The starting design is a 65-residue minibinder directed at a stress responsive A/B barrel domain from Aeromonadales. Every structure and binding effect described here is computed, not measured.

Target sequence: MIKHVVMWKFKEGTEAQMNQFLDGLRGLVGQIEVLKSLEVGANINPKEKFSASLICEFDSMEDLNSYATDPRHVAVASICKDITLERVAVDFEE

Starting binder sequence: QDLFERFGSEDAIYYAFYALYYGDDSAVSDLSASERREITRFAIRNPKRFQRFVRDNGLKVRPFA

A model of the two together, with the target as the first chain:
Amino acid sequence: MIKHVVMWKFKEGTEAQMNQFLDGLRGLVGQIEVLKSLEVGANINPKEKFSASLICEFDSMEDLNSYATDPRHVAVASICKDITLERVAVDFEE
Amino acid sequence: QDLFERFGSEDAIYYAFYALYYGDDSAVSDLSASERREITRFAIRNPKRFQRFVRDNGLKVRPFA
């Protein structure tokens, strides 16, 4: 089982666009078969710098790569392209 | 506008979709919002076809999310 973890920092004042992006990600579950689970949320701690975080699960790296190239994921990802200041990610096996 | 008139082939449309979201978008920087929506709709209609295009052309993709 592969865990895919992402964190983003978004521009100030873009909460509506961020929420549209997060809702779009939640909608991918059940649409993209290889995407086994997805949890995503906006940061609630004003002392922390990042705006949102995601954790997904896949059966293999091949399935993660299939998710990456799925145009439904690509279209959702485009929602926040213009507002993203930083992106960090880690993929690990559990 | 007719995507085939602008791009000339399915492969060119898929490459425009890839460039918009993953690559250096200089080749697609003059697309209107309407054209971007049509390219996106075209790619979403057949996900396996776009994925095959990416694989066959050795294009790099990273999951933004």
């Amino acid at each position: 089982m592969i865990k895919h973890v992402v964190m983003w920092k978004f521009k100030e004042g873009t909460e509506a666009q961020m929420n549209q992006f997060l809702d779009g990600l939640r909608g991918l579950v059940g649409q993209i078969e290889v995407l086994k689970s997805l949890e995503v949320g906006a940061n609630i701690n004003p002392k922390e710098k990042f705006s949102a975080s995601l954790i997904c699960e896949f059966d293999s790296m091949e399935d993660l790569n299939s998710y990456a190239t799925d145009p439904r994921h690509v279209a959702v990802a485009s929602i926040c392209k213009d507002i993203t200041l930083e992106r960090v990610a880690v993929d690990f096996e559990e | 506008q007719d995507l085939f008139e602008r791009f000339g082939s399915e492969d060119a449309i898929y490459y425009a979709f890839y460039a918009l979201y993953y690559g250096d978008d200089s080749a697609v920087s003059d697309l209107s919002a309407s054209e971007r929506r049509e390219i996106t709709r075209f790619a979403i209609r057949n996900p396996k076809r776009f994925q095959r295009f990416v694989r066959d052309n050795g294009l790099k993709v990273r999951p933004f999310a």

Binder residues Phe17 (helix 2), Ile44 (helix 3), Pro47 and Phe50 (helix 4) gather around Pro71 on a target helix. The binder's Tyr21 and Tyr22, also in helix 2, rest against target Val74, and its Gln51, in helix 4, hydrogen-bonds to target Ser66. Its C-terminal loop ends in Phe64 and Ala65, which reach target strand residues His4, Trp8 and Arg87.

## Mutant 1: positions 17 and 65

Once tyrosine in place of Phe17 and lysine in place of Ala65 are introduced, the predicted interaction weakens sharply. In the parent (the best design so far), Phe17 lies against target Pro71 and Val74, and Ala65 against target Trp8, Phe21 and Leu25. The mutant cannot be placed reliably. A long, charged lysine may fit that hydrophobic site poorly, though either substitution could be responsible.

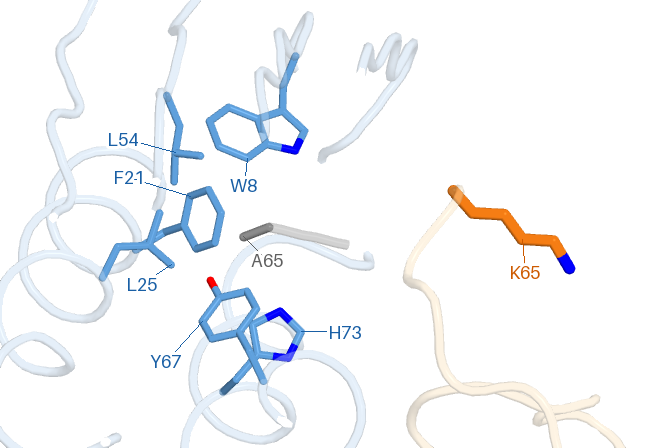
Lysine (orange) in place of binder Ala65 (gray), with target residues including Trp8, Phe21 and Leu25 in blue. The close-ups each come from a single predicted structure, whose polar contacts are dashed; the text counts only contacts that most of the models share.

## Mutant 2: positions 16 and 23

If leucine in place of Ala16 and lysine in place of Gly23 are introduced, the computed verdict is improved binding. Neither helix 2 position has a steady target contact beforehand, and afterwards Lys23 only grazes target Lys81. Elsewhere, binder Tyr21 gains target Ala75 and binder Phe64 shifts onto target His4 and Leu64, while binder Leu20 loses its backbone hydrogen bond to target Lys81. Direct contacts do not explain the gain, although replacing glycine may steady the helix. This mutant becomes the parent.

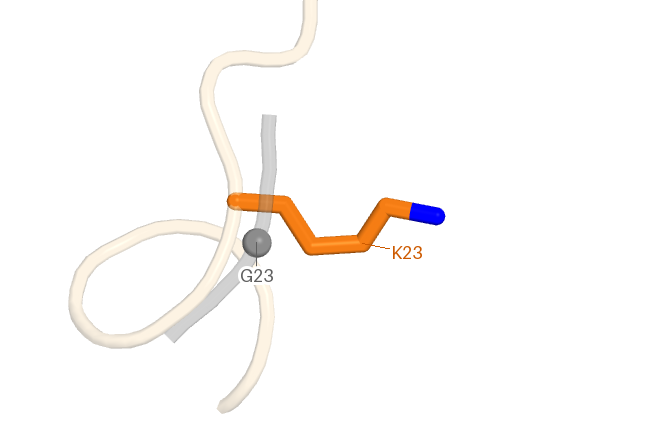
Lysine in place of binder Gly23, with no target residue near enough to draw.

## Mutant 3: positions 21 and 64

Per the model, glutamate in place of Tyr21 with glutamine in place of Phe64 probably lowers affinity. Glu21 keeps target Val74 and hydrogen-bonds to the backbone of target Ser78. Gln64 makes backbone hydrogen bonds to target Trp8 and Arg87, but gives up the ring's packing against target His4, Leu64, Tyr67, Ala68 and His73. The added hydrogen bonds seem not to repay the lost aromatic surface, and the parent stays.

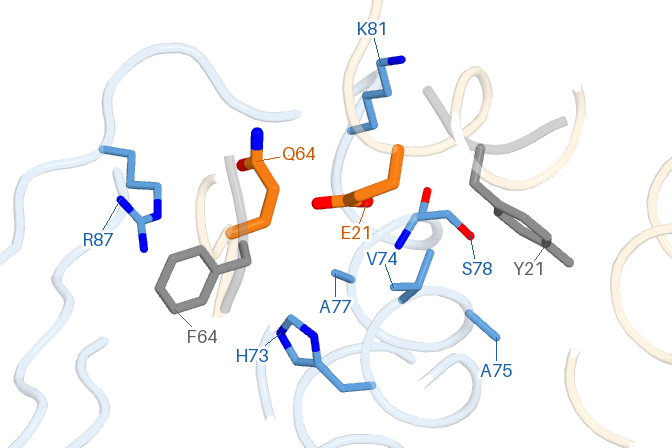
Glutamine in place of binder Phe64 and glutamate in place of Tyr21, with target His73, Val74, Ser78 and Arg87.

## Mutant 4: positions 17, 22 and 50

Introducing tryptophan in place of both Phe17 and Tyr22, with isoleucine in place of Phe50, greatly decreases predicted affinity. The parent's rings cover target Pro71 and Val74, whereas the mutant has no dependable binding position. Larger rings and a branched side chain may match this surface poorly. None is kept.

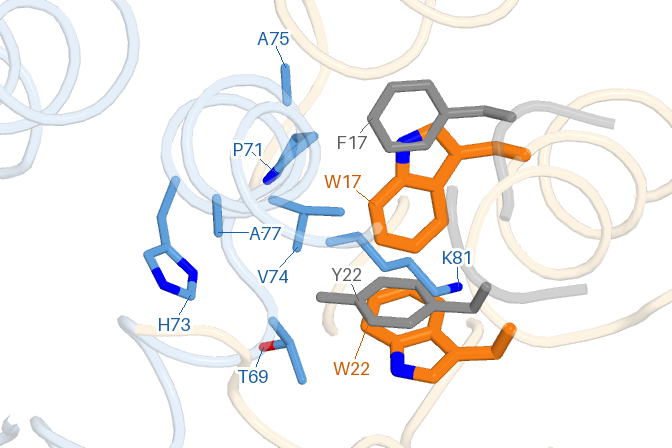
Tryptophan in place of binder Phe17 and Tyr22, with target Pro71, Val74 and Lys81.

## Mutant 5: positions 22 and 64

Consider threonine in place of Tyr22 and tryptophan in place of Phe64, which together leave modelled binding about the same. Thr22 gives up target Val74 and just brushes target Lys81. Trp64 keeps the backbone bond to target Arg87, adds one to Trp8 and moves its ring onto target Cys80, Lys81 and Thr84. The new packing may offset what is lost. The parent is retained.

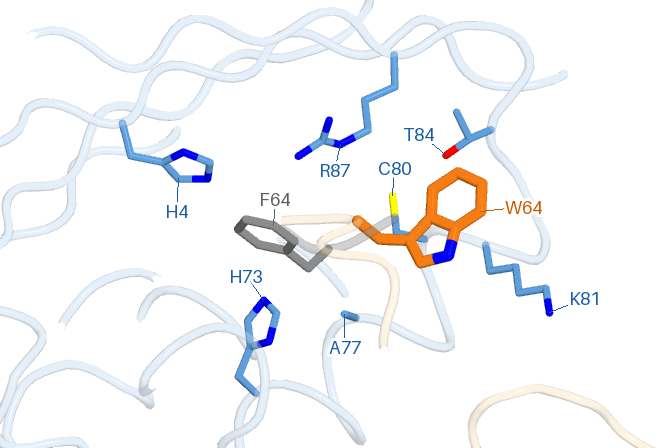
Tryptophan in place of binder Phe64, with target Cys80, Lys81, Thr84 and Arg87.

## Mutant 6: positions 21, 22 and 38

In this model, histidine in place of Tyr21, valine in place of Tyr22 and arginine in place of Glu38 appear to leave the design better at binding. His21 loses target Val74 but stays against Ala75 and Ser78, and now hydrogen-bonds to that serine. Val22 only skims target Val74, where tyrosine packed, and position 38 in helix 3 has no lasting contact before or after. Binder Phe17 gains target Ala75, and binder Ala65 gains target Trp8. Pairing histidine with a serine hydroxyl plausibly helps, but no substitution can be credited alone. All three pass into the new parent.

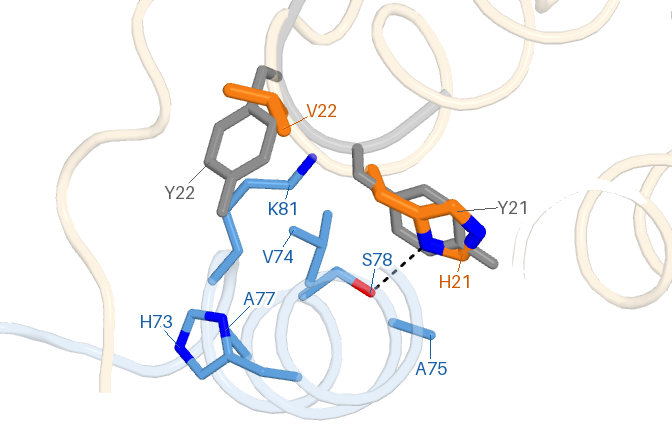
Histidine in place of binder Tyr21 and valine in place of Tyr22, with target Val74, Ala75, Ser78 and Lys81.

## Mutant 7: positions 44 and 64

Once alanine in place of Ile44 and glutamate in place of Phe64 are introduced, the modelled interaction weakens. Ala44 scarcely reaches target Pro71 and Arg72, which isoleucine covers. Glu64 hydrogen-bonds to target Tyr67 but leaves target His4, Leu64 and Ala68. Reduced nonpolar contact is a likely cause, and the parent stands.

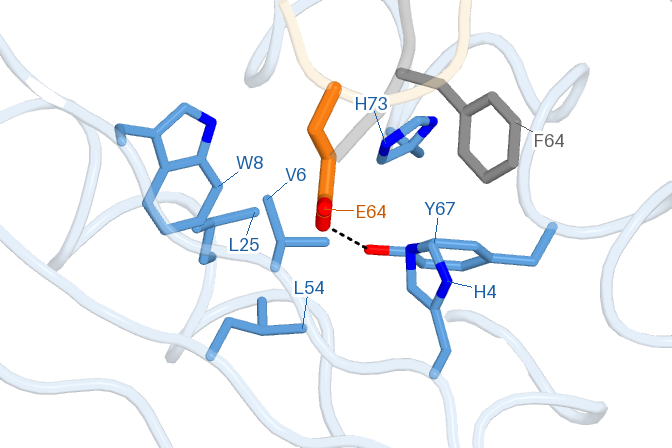
Glutamate in place of binder Phe64, with target His4, Trp8, Tyr67 and His73.

## Mutant 8: positions 44 and 64

If valine in place of Ile44 and aspartate in place of Phe64 are introduced, the prediction is impaired binding. The shorter Val44 holds target Arg72 but loses Pro71. Asp64 trades the ring's packing for a hydrogen bond to target His73, and neighbouring binder Ala65 loses target Phe21 and its own bond to His73. A polar contact again seems a poor exchange for packing, and both substitutions are dropped.

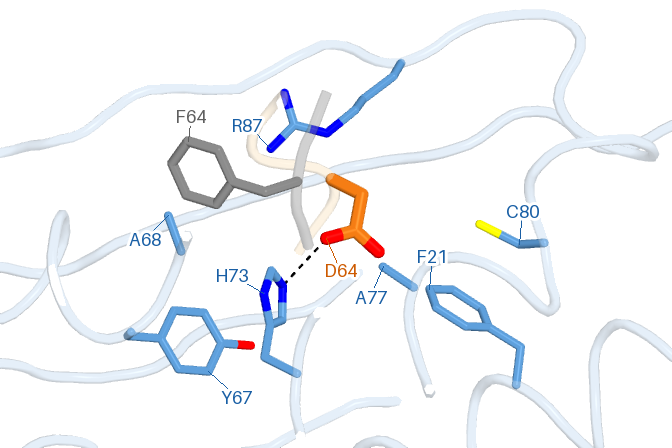
Aspartate in place of binder Phe64, with target Tyr67, His73 and Arg87.

## Mutant 9: positions 47, 51 and 64

Per the model, valine in place of Pro47, threonine in place of Gln51 and methionine in place of Phe64 probably lower affinity substantially. Val47 still meets target Pro71. Thr51, perhaps too short, loses glutamine's hydrogen bonds to the side chain and backbone of target Ser66. Met64 leaves the ring's site for target Ala77 and Arg87. Either change in contacts could matter, and the parent is unchanged.

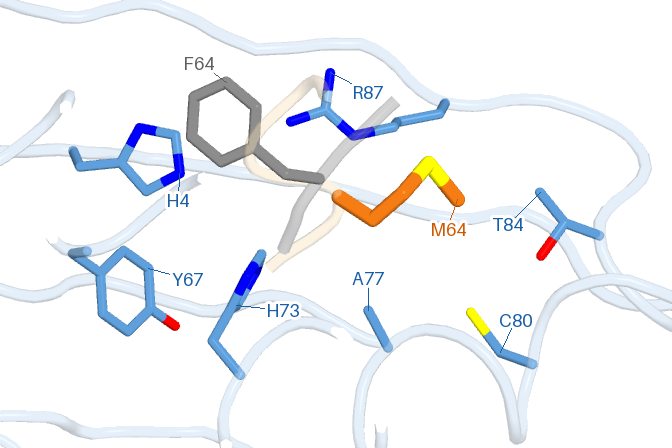
Methionine in place of binder Phe64, with target His73, Ala77 and Arg87.

## Mutant 10: positions 44 and 64

Introducing arginine in place of Ile44 and tryptophan in place of Phe64 decreases computed affinity. Arg44 loses target Pro71 and lies against the like-charged target Arg72. Trp64 moves much as in mutant 5, and binder Asp24 comes near target Asp82, another like charge. Tryptophan's earlier tolerance points toward the arginine, although the parent and accompanying substitution differ. Neither is carried forward.

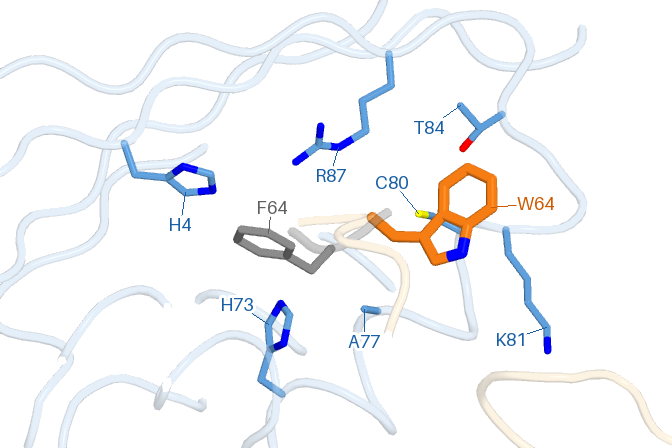
Tryptophan in place of binder Phe64, with target Ala77, Cys80, Lys81 and Thr84.

## Mutant 11: positions 17, 24 and 50

Consider tryptophan in place of Phe17, phenylalanine in place of Asp24 and methionine in place of Phe50, which together greatly worsen predicted binding. In the parent, Phe17 and Phe50 both meet target Pro71, while loop residue Asp24 hardly reaches target Lys81. No trustworthy complex emerges for the mutant, so a disturbed fit around the proline is only an inference. The parent stays.

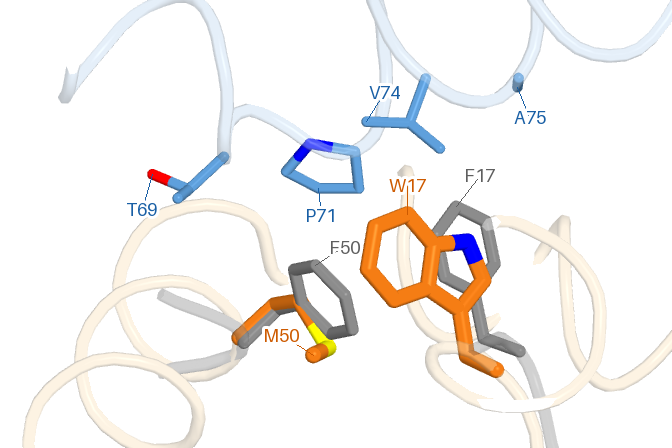
Tryptophan in place of binder Phe17 and methionine in place of Phe50, with target Thr69, Pro71, Val74 and Ala75.

## Mutant 12: positions 47, 50 and 51

In this model, isoleucine in place of Pro47, asparagine in place of Phe50 and histidine in place of Gln51 appear to leave the design far worse at binding. The original helix 4 residues supply nonpolar cover for target Pro71 and hydrogen bonds to target Ser66. Both roles may suffer, but the mutant's placement is too uncertain to tell. It is set aside.

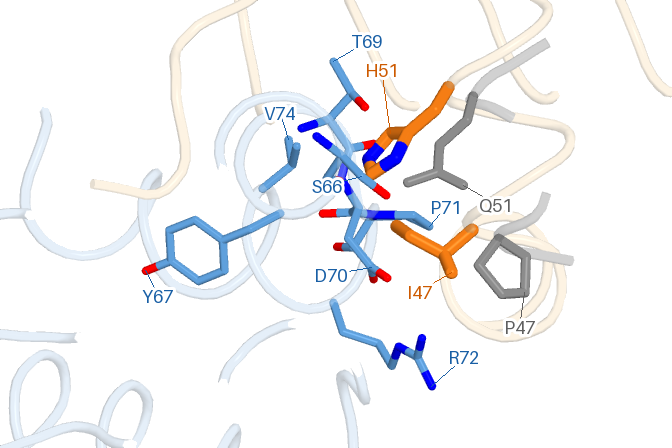
Histidine in place of binder Gln51 and isoleucine in place of Pro47, with target Ser66, Thr69, Asp70 and Pro71.

## Mutant 13: positions 17, 22 and 50

Once tyrosine in place of both Phe17 and Phe50 and alanine in place of Val22 are introduced, the computed interaction weakens markedly. Both rings still meet target Pro71, and Tyr17 hydrogen-bonds to its backbone while losing target Ala75. Ala22 replaces valine's glancing contacts with a backbone bond to target Lys81. These contacts do not explain so large a drop, although burying hydroxyl groups may be costly. The parent is retained.

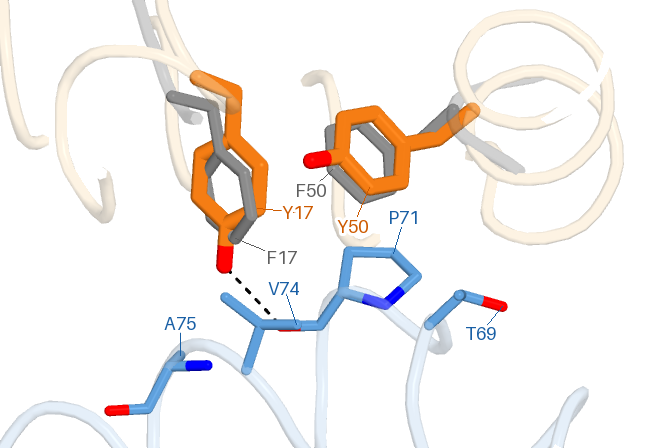
Tyrosine in place of binder Phe17 and Phe50, with target Thr69, Pro71, Val74 and Ala75.

## Mutant 14: positions 17 and 65

If tryptophan in place of Phe17 and valine in place of Ala65 are introduced, the expected result is severely impaired binding. The parent's Phe17 spans target Pro71, Val74 and Ala75, and its Ala65 nestles against target Trp8 and Phe21. Either site may lack room for extra bulk, but the mutant yields no reliable arrangement to inspect. Both substitutions are dropped.

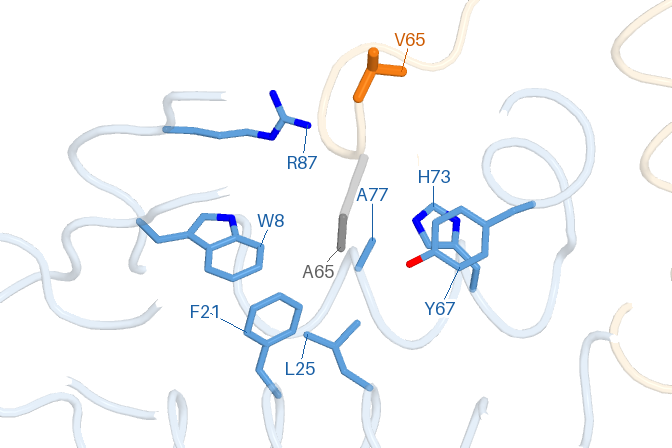
Valine in place of binder Ala65, with target Trp8, Phe21, Tyr67 and His73.

## Mutant 15: positions 47 and 51

Per the model, phenylalanine in place of Pro47 with tryptophan in place of Gln51 probably lowers affinity a great deal. Large rings replace a compact proline beside target Pro71 and an amide bonded to target Ser66. They may crowd helix 4 away from the target, though where the mutant sits is unresolved. The parent stands.

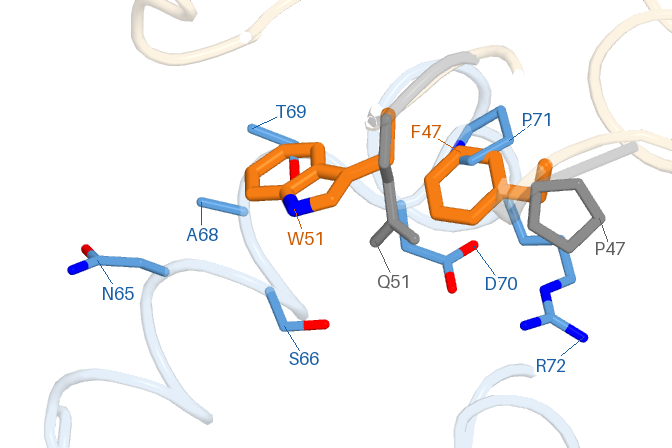
Tryptophan in place of binder Gln51 and phenylalanine in place of Pro47, with target Ser66, Thr69, Asp70 and Pro71.

## Mutant 16: positions 20 and 50

Introducing isoleucine in place of Leu20 and leucine in place of Phe50 sharply decreases predicted affinity. Position 20, in helix 2, loses its faint contact with target Lys81, while Leu50 still meets target Pro71. Elsewhere, binder Phe17 loses target Ala75 and binder Phe64 loses target His4. These modest shifts leave the size of the decline unexplained. Neither substitution is kept.

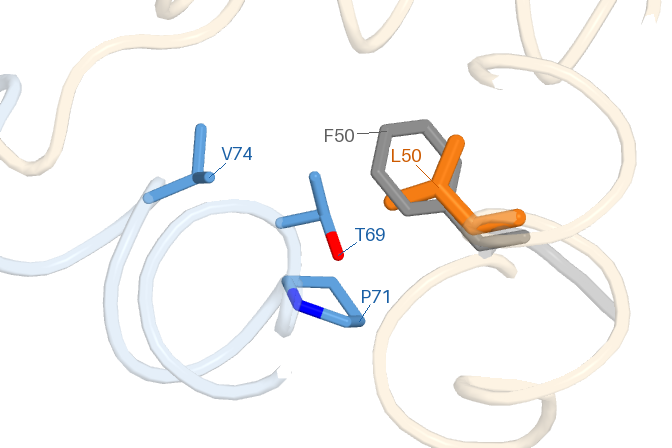
Leucine in place of binder Phe50, with target Thr69, Pro71 and Val74.

## The resulting design

The best design is mutant 6, which is predicted to bind far better than the start, with a confidently modelled interface. It carries Leu16 and Lys23 from mutant 2, together with His21, Val22 and Arg38.

Final binder sequence: QDLFERFGSEDAIYYLFYALHVKDDSAVSDLSASERRRITRFAIRNPKRFQRFVRDNGLKVRPFA

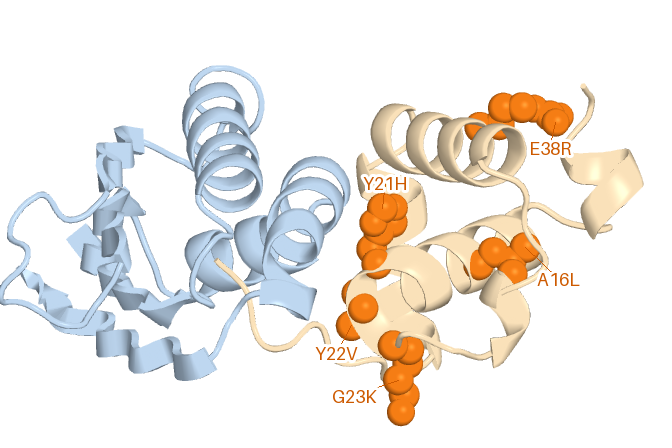
The whole final complex, with the target in pale blue, the binder in pale orange and side chains that differ from the start as orange spheres.

The predictions favor a nonpolar collar around target Pro71, formed by binder Phe17, Ile44, Pro47 and Phe50. On either side they favor polar groups that reach the target's serines: binder Gln51 for Ser66 and, as part of a combined change, binder His21 for Ser78. At the binder's tail they favor an aromatic residue at position 64 (phenylalanine, with tryptophan tolerated in one combination) and a small alanine at 65, whose backbones hydrogen-bond to target Arg87, His4, Tyr67 and His73.

The changes to avoid are larger, hydroxylated or nonaromatic replacements for binder Phe17 and Phe50, smaller or charged residues at 44, replacement of Pro47 or Gln51, nonaromatic residues at 64 and bulk at 65. Because every mutant combines substitutions, each of these preferences is an inference. The predicted gains come from changes at or beyond the edge of the interface that leave its central residues in place.